The target is a coiled coil domain-containing protein from Marinobacter, possibly just one domain of it: MSLKESLQHKLETQTDHWSKQVESLRAQAEEKMAKAKDEQSEAEVQREFSEKIQAVEAQIDTAKDKLNEVKDSSADQLDSLKQRIDDWLPGKN

The starting binder is a 114-residue nanobody (VHH): QVQLVESGGGLVQVGGSLRLSCVVSGSIFRFYSVGWYRQAPGKRREMVADISPDGSTNYAGSVKGRFTISRDNAKKTSYLQMNNVKPEDTGVYYCRLGSALGYWGQGTQVTVSS

Computed backbone of the complex, before any changes:
Amino acid sequence: MSLKESLQHKLETQTDHWSKQVESLRAQAEEKMAKAKDEQSEAEVQREFSEKIQAVEAQIDTAKDKLNEVKDSSADQLDSLKQRIDDWLPGKN
Amino acid sequence: QVQLVESGGGLVQVGGSLRLSCVVSGSIFRFYSVGWYRQAPGKRREMVADISPDGSTNYAGSVKGRFTISRDNAKKTSYLQMNNVKPEDTGVYYCRLGSALGYWGQGTQVTVSS
């Protein structure tokens, strides 16, 4: 597996993980909204989960931008790009 | 399941106005941004406008000041008001819900006649 292919796989794997996180947040939001008893409770659920979902979606967008950067990179650029990607990605777990 | 249905497209004269609608079913609409995109023949699909759950909006430079995006959470609907339309606005308009799962509608055709 080339360095380029390794970086692409790493970004795609992280993107898939974050997409599953958005799905989980959506399911949690639906559950809490169903239990909300008044307009104040509904507003709190909307604010909390809208902020959480938007934050994760922003990370997905950044990952997609980095994936394009990897695809467009020459071999000379990949070591520097690898460092930036590894620094940006969350640690293990 | 999430489904998006665009409507309101059609033929409109240069300088005219048209209002597009995107109705979302089977989802918690209020938690997601809604984006409007368009695709002219032979071109890539491009972002036109988006609106966040809190009502914050962004516009492509080519439509700023002419198009207005809005949303109605009770009706699970986003609107795109197109004013002072130009020939380059011709294309199929798509709405998108969120970015993570790629929920798109089937599109509605807008044709600006000169």
């Amino acid at each position: 597996m080339s360095l380029k292919e390794s970086l692409q796989h790493k970004l795609e794997t992280q993107t898939d993980h974050w997409s599953k996180q958005v799905e989980s947040l959506r399911a949690q939001a639906e559950e809490k909204m169903a239990k909300a008893k008044d307009e104040q409770s509904e507003a709190e659920v909307q604010r909390e989960f809208s902020e959480k979902i938007q934050a994760v979606e922003a990370q997905i967008d950044t990952a997609k931008d980095k994936l394009n950067e990897v695809k467009d990179s020459s071999a000379d650029q990949l070591d520097s790009l690898k460092q930036r990607i590894d620094d940006w990605l969350p640690g293990k777990n | 399941q999430v489904q998006l249905v665009e409507s309101g497209g059609g033929l409109v004269q240069v300088g005219g106005s048209l209002r597009l609608s995107c109705v979302v079913s089977g989802s918690i609409f209020r938690f997601y941004s809604v984006g409007w995109y368009r695709q002219a023949p032979g071109k890539r699909r491009e972002m036109v406008a988006d609106i966040s759950p809190d009502g914050s909006t962004n516009y492509a430079g080519s439509v700023k000041g002419r198009f207005t995006i809005s949303r109605d959470n009770a009706k699970k609907t986003s609107y795109l008001q197109m004013n002072n339309v130009k020939p380059e606005d011709t294309g199929v308009y798509y709405c998108r819900l969120g970015s993570a799962l790629g929920y798109w509608g089937q599109g509605t055709q807008v044709t600006v006649s000169s």

The site is a helical surface running from Ser19 to Lys64 of the target. It mixes nonpolar residues (Val22, Ala29, Met33, Val45, Phe49, Ile53, Ile60) with acidic ones (Glu23, Glu30, Glu39, Glu42, Glu57, Asp61), the basic Arg26 and Lys64, and the polar Ser19, Gln46 and Ser50. Numbering is sequential along each chain and follows no antibody scheme.

All structures and binding outcomes here are computed by a model, not measured. Each trial mutates the running best, which at first is the starting nanobody. That design has no reliable predicted placement on the target.

Trial 1 is I28T+S99P, under which the predicted interface becomes neither appreciably stronger nor weaker. In the binder, CDR1 trades an isoleucine for a smaller, polar threonine, and CDR3 takes a proline that restricts its backbone. Neither version docks convincingly, and the mutations could be individually neutral or could offset each other. The starting design stays the running best.

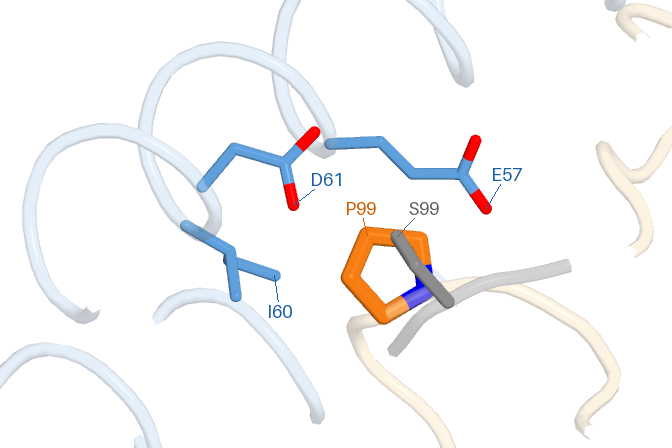
Close-up of binder mutation S99P with target Glu57, Ile60 and Asp61, showing the old side chain in gray, the new one in orange and the target's residues in blue. Only one of the repeated predictions is pictured each time, with dashes for its possible hydrogen bonds; a bond that most other predictions lack is treated as absent in the text.

Trial 2, I28L, makes the nanobody a worse predicted binder. Leucine is as large and about as hydrophobic as isoleucine, so this CDR1 mutation mainly moves the side chain's branch point away from the backbone. There are no trustworthy contacts to explain the loss, and the mutation is dropped.

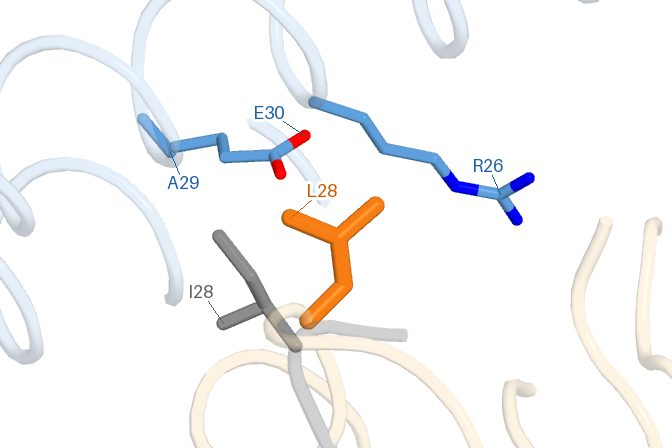
Close-up of I28L with target Arg26, Ala29 and Glu30.

Trial 3 is I28N+F31I, and put simply, the binder is expected to stick less tightly. CDR1 swaps a hydrophobic side chain for an amide and an aromatic ring for a smaller aliphatic group. Losing nonpolar surface may be the cost, but the pose is uncertain and neither mutation can be blamed alone.

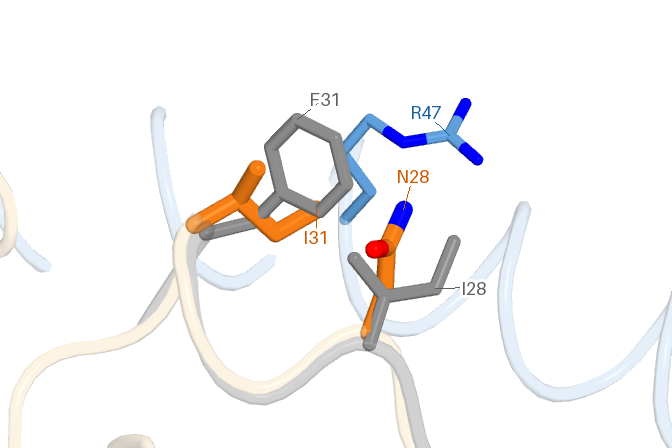
Close-up of I28N+F31I with target Arg47, the old binder laid onto the new pose.

In trial 4, the F31H+G98E variant is predicted to bind less tightly than the running best. Histidine keeps a ring at binder position 31 but makes it more polar, while glutamate adds bulk and charge where CDR3 had a flexible glycine. Without a settled pose, the contacts offer no explanation.

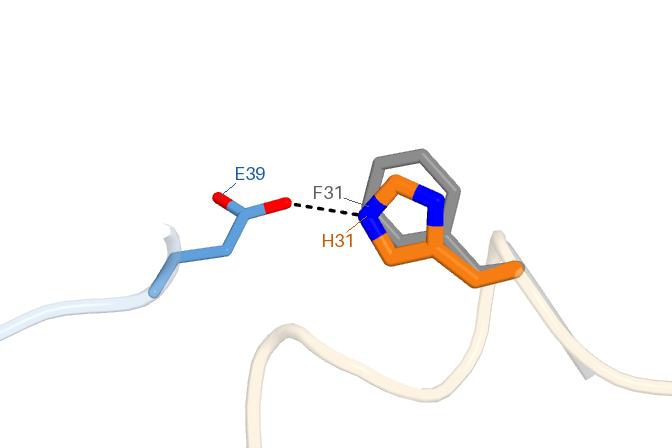
Close-up of F31H with target Glu39, the old binder superposed on the new pose.

Trial 5, I28E, gives a predicted affinity loss. A carboxylate replaces a hydrophobic side chain in CDR1, which might seem a poor match for such an acidic site. But neutral leucine also loses at this position, so charge cannot be the common explanation, and the binder's placement is still unresolved.

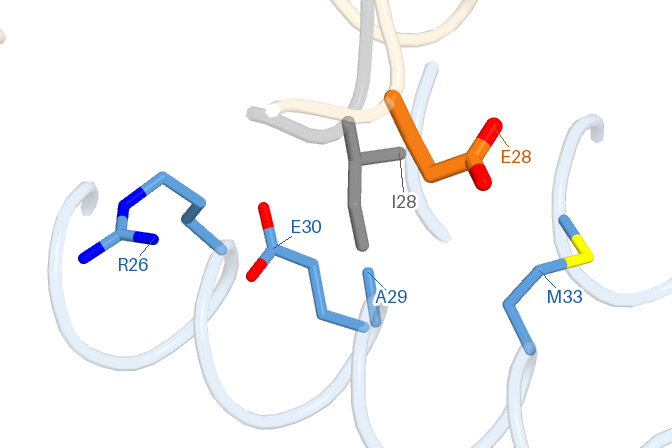
Close-up of I28E with target Arg26, Ala29, Glu30 and Met33.

In trial 6, the computed outcome of R30K is a loss of binding. Lysine preserves the positive charge in CDR1 but lacks arginine's flat guanidinium group, which can donate hydrogen bonds in several directions. The two are apparently not interchangeable here, though no dependable structure shows why.

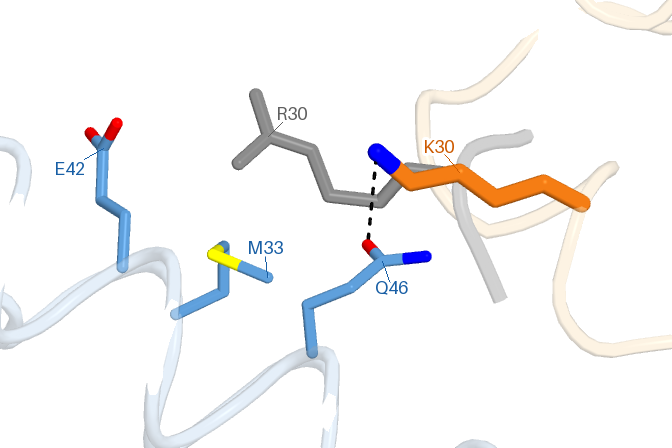
Close-up of R30K with target Met33, Glu42 and Gln46.

Trial 7 is S52D+S99T, under which the modelled interface becomes weaker. The binder gains a negative charge in CDR2 and a methyl group beside a hydroxyl in CDR3. The docking remains too uncertain to say which matters, and the starting design is kept.

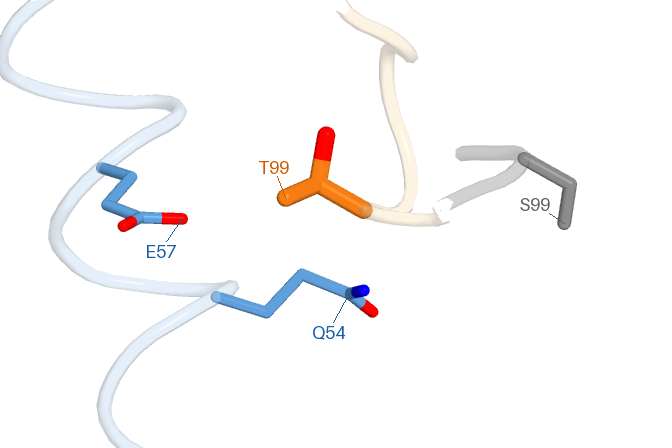
Close-up of S99T with target Gln54 and Glu57, the old binder laid onto the new pose.

Trial 8, F31E+Y103E, makes the nanobody bind worse in the prediction. Aromatic residues in CDR1 and CDR3 both become glutamate, removing ring surface and adding negative charge at once. No reliable pose emerges, and a loss for the pair does not tell you what either mutation does alone.

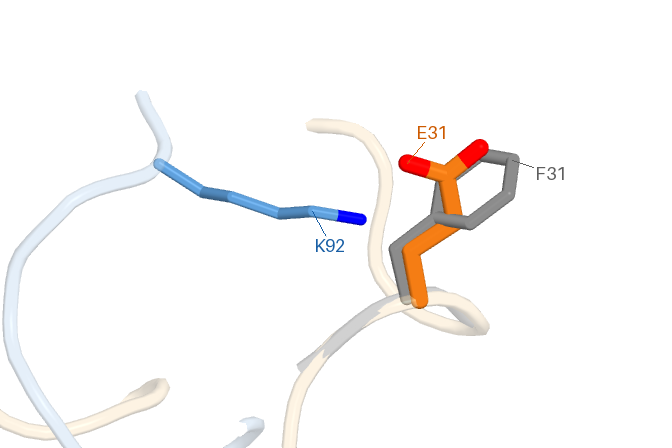
Close-up of F31E with target Lys92, the old binder superposed on the new pose.

Trial 9 is S33E+G98T, which is expected to make the binder stick less tightly. Small residues in CDR1 and CDR3 give way to larger ones, one charged and one branched. That could disturb the shape of the loops, but it is only a guess without a credible complex.

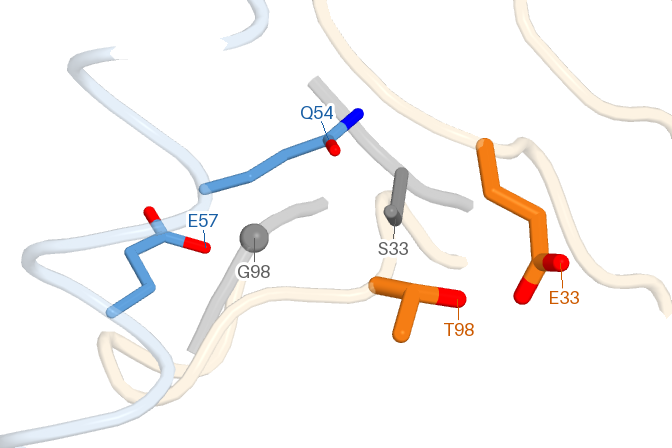
Close-up of S33E+G98T with target Gln54 and Glu57.

In trial 10, the F31L+Y32S variant is computed to bind less tightly than the running best. Neighboring aromatic rings disappear from CDR1, leaving a leucine and a much smaller serine. The loop plausibly has less to bury against a helix, although neither design is placed well enough to confirm that.

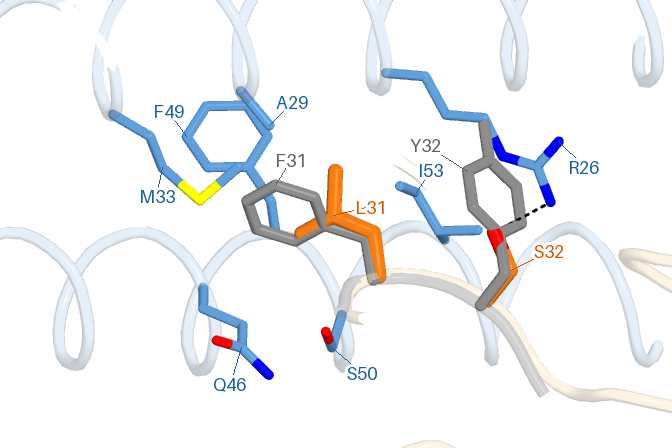
Close-up of F31L+Y32S with target Arg26, Ala29, Met33, Gln46, Phe49, Ser50 and Ile53.

Trial 11, A100N, comes out as a loss in predicted affinity. A methyl group in CDR3 becomes a larger polar amide, which is costly to bury without hydrogen-bond partners. Whether that happens here is unknown, since the pose is again unreliable.

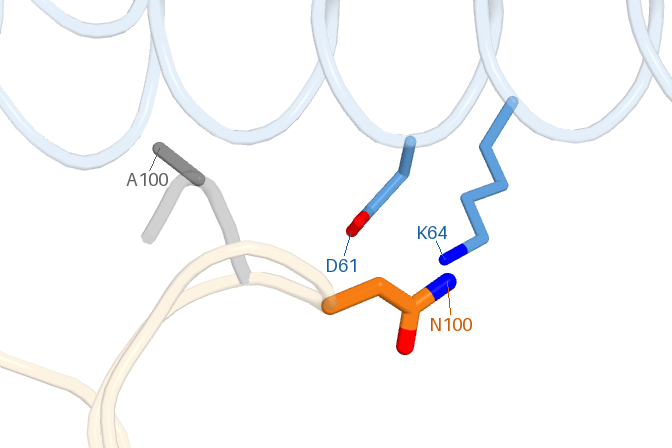
Close-up of A100N with target Asp61 and Lys64, the old binder laid onto the new pose.

In trial 12, the predicted outcome of R96S is a loss of binding. The base of CDR3 gives up a long, positively charged side chain, which could affect either loop support or overall charge. No firm contacts distinguish these possibilities, and the running best is still the starting design.

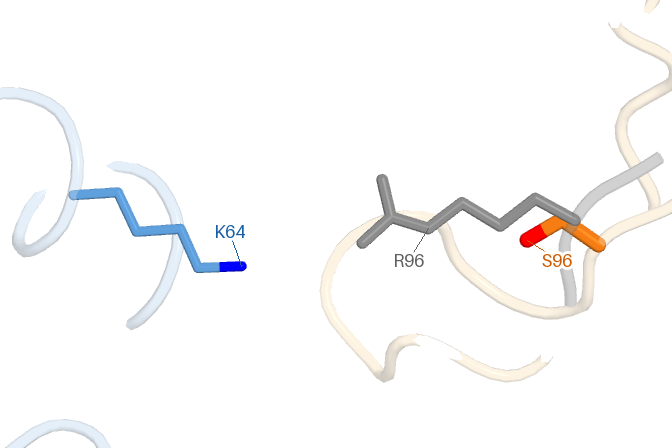
Close-up of R96S with target Lys64.

Trial 13 is I28L+R30V, under which the predicted interface becomes far stronger. The binder now has a well-defined pose. Its Leu28 rests against target Arg26 and Glu30, whose side chains offer nonpolar stems beneath their charged tips. Its Val30 lies against target Gln46, with a backbone hydrogen bond to the same residue.

Since I28L alone loses, adding R30V is what turns the Leu28 design around. A compact, branched valine may help CDR1 settle, but there is no reliable earlier pose to compare with. Both mutations go into the new running best.

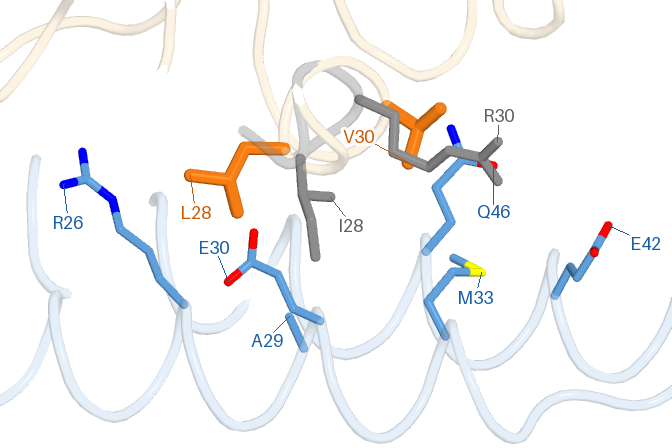
Close-up of I28L+R30V with target Arg26, Ala29, Glu30, Met33, Glu42 and Gln46.

Trial 14, Y103E, makes the nanobody a better predicted binder. Tyr103 in CDR3 leans on target Arg26 and hydrogen-bonds to it, whereas Glu103 forms a salt bridge with it. Giving that arginine an oppositely charged partner is the likely reason for the gain, even though the site as a whole is acidic.

The surrounding interface also shifts. Binder Ser27 gains a backbone hydrogen bond to target Glu30, binder Leu28 reaches target Ala29, and binder Phe31 exchanges contact with target Val45 for Ser50. Binder Tyr32 loses touch with target Ile53, and binder Ser99 loses its hydrogen bond to target Glu57. Y103E is carried forward alongside I28L+R30V.

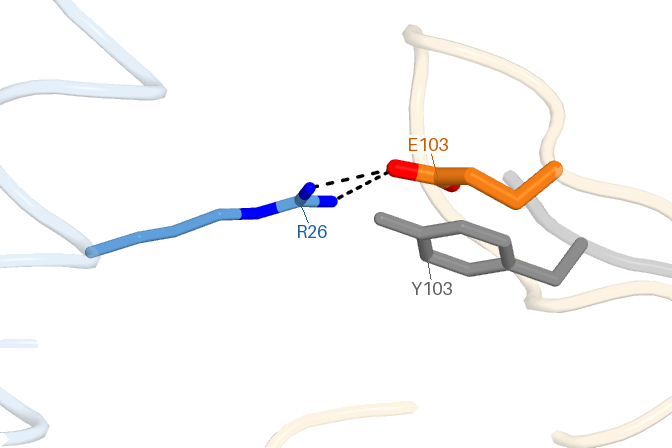
Close-up of Y103E with target Arg26.

Trial 15 is L28I+V30R, and put simply, the binder is expected to stick more tightly. Both CDR1 positions return to their starting residues. Binder Arg30 keeps valine's packing and backbone hydrogen bond with target Gln46 and adds further hydrogen bonding to it. It also lies along target Met33 and forms salt bridges with target Glu39 and Glu42.

Binder Ile28 stays against target Arg26, gives up leucine's packing with Ala29 and Glu30, and makes a backbone hydrogen bond to Glu30. Elsewhere, binder Val2 meets target Arg26, and binder Ser27 loses a hydrogen bond to target Glu30 while keeping its backbone one.

Arginine's reach to the acidic patch is a plausible source of the gain, but the mutations are not tested separately here. Notice that the opposite swap wins in trial 13, with Tyr103 present, so the preferred CDR1 pair depends on the rest of the binder. This variant becomes the running best.

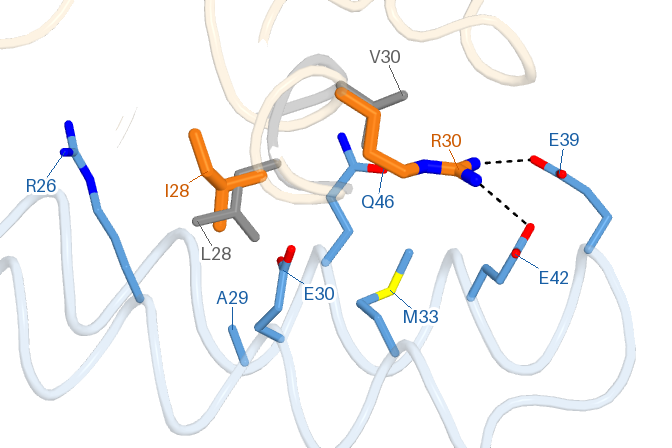
Close-up of L28I+V30R with target Arg26, Ala29, Glu30, Met33, Glu39, Glu42 and Gln46.

In trial 16, the R30Q+E103V variant is predicted to bind far less tightly than the running best. Glutamine cannot reproduce binder Arg30's salt bridges to target Glu39 and Glu42, and valine cannot replace binder Glu103's bridge to target Arg26. The binder no longer docks reliably. Losing charge pairing in both loops probably explains this, though each mutation's share is unknown, and neither is kept.

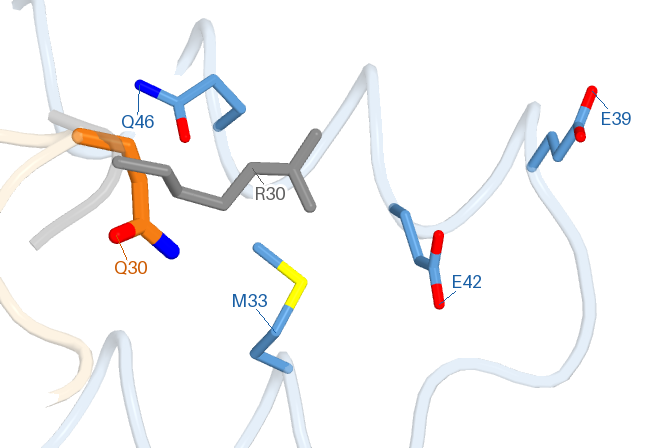
Close-up of R30Q with target Met33, Glu39, Glu42 and Gln46.

Trial 17, Y32R, gives a large predicted affinity loss. Tyr32 in CDR1 sits against target Arg26 and Glu57 and hydrogen-bonds to both, while the arginine variant has no dependable pose. Arginine could in principle pair with Glu57, but it removes the ring and would bring positive charge near target Arg26. Either effect might account for the loss, and the running best is unchanged.

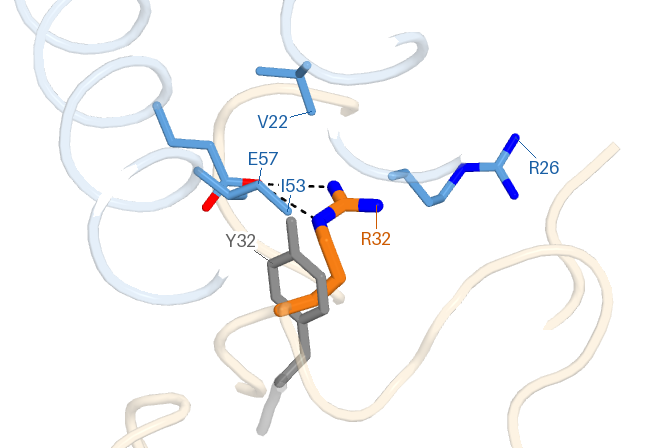
Close-up of Y32R with target Val22, Arg26, Ile53 and Glu57.

The best design overall is the one from trial 15: QVQLVESGGGLVQVGGSLRLSCVVSGSIFRFYSVGWYRQAPGKRREMVADISPDGSTNYAGSVKGRFTISRDNAKKTSYLQMNNVKPEDTGVYYCRLGSALGEWGQGTQVTVSS

Because the CDR1 mutations are reversed, it differs from the start only by Y103E. That single mutation takes an uncertain complex to a confident one with far better predicted binding. It also clarifies trial 8: that variant is this design plus F31E, yet it falls below even the start, so glutamate at binder position 31 more than cancels the benefit.

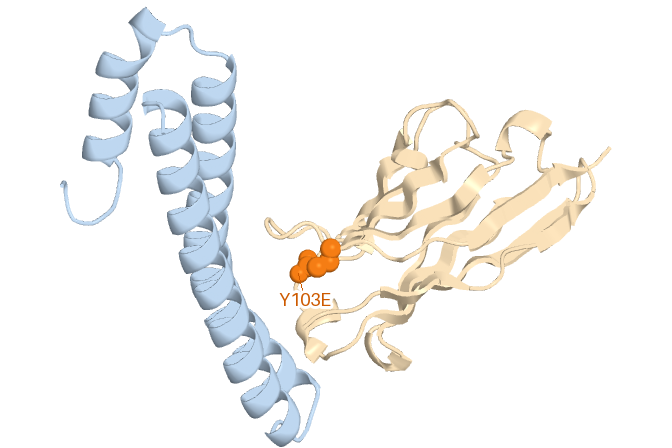
The whole final complex, with the target in pale blue, the binder in pale orange and the side chain that differs from the start, Glu103, as orange spheres.

So what does this target want? The predictions most clearly favor an acidic side chain at binder position 103 to pair with target Arg26. That arginine is a hub, also contacted by binder Val2, Ile28, Tyr32 and Ser99. With Glu103 in place, they favor Ile28 together with Arg30, whose long, basic side chain reaches target Glu39 and Glu42.

They also favor keeping the aromatic residues of CDR1. Binder Phe31 covers target Ala29, Gln46, Phe49, Ser50 and Ile53, while binder Tyr32 offers a ring and a hydroxyl between target Arg26 and Glu57. In CDR3, the small Ala100 fits against target Glu57 and Ile60, with backbone hydrogen bonds to Glu57 and Lys64. Binder Leu101 covers target Ser19 and Val22, although no trial varies it.

The changes the predictions argue against most are an acid at binder position 31, arginine at 32, and removing the charges at 30 and 103 together. The other losses come from designs with uncertain poses and are weaker guides. Overall, the predictions favor an aromatic center on the target's helices, flanked by charges matched to their local partners.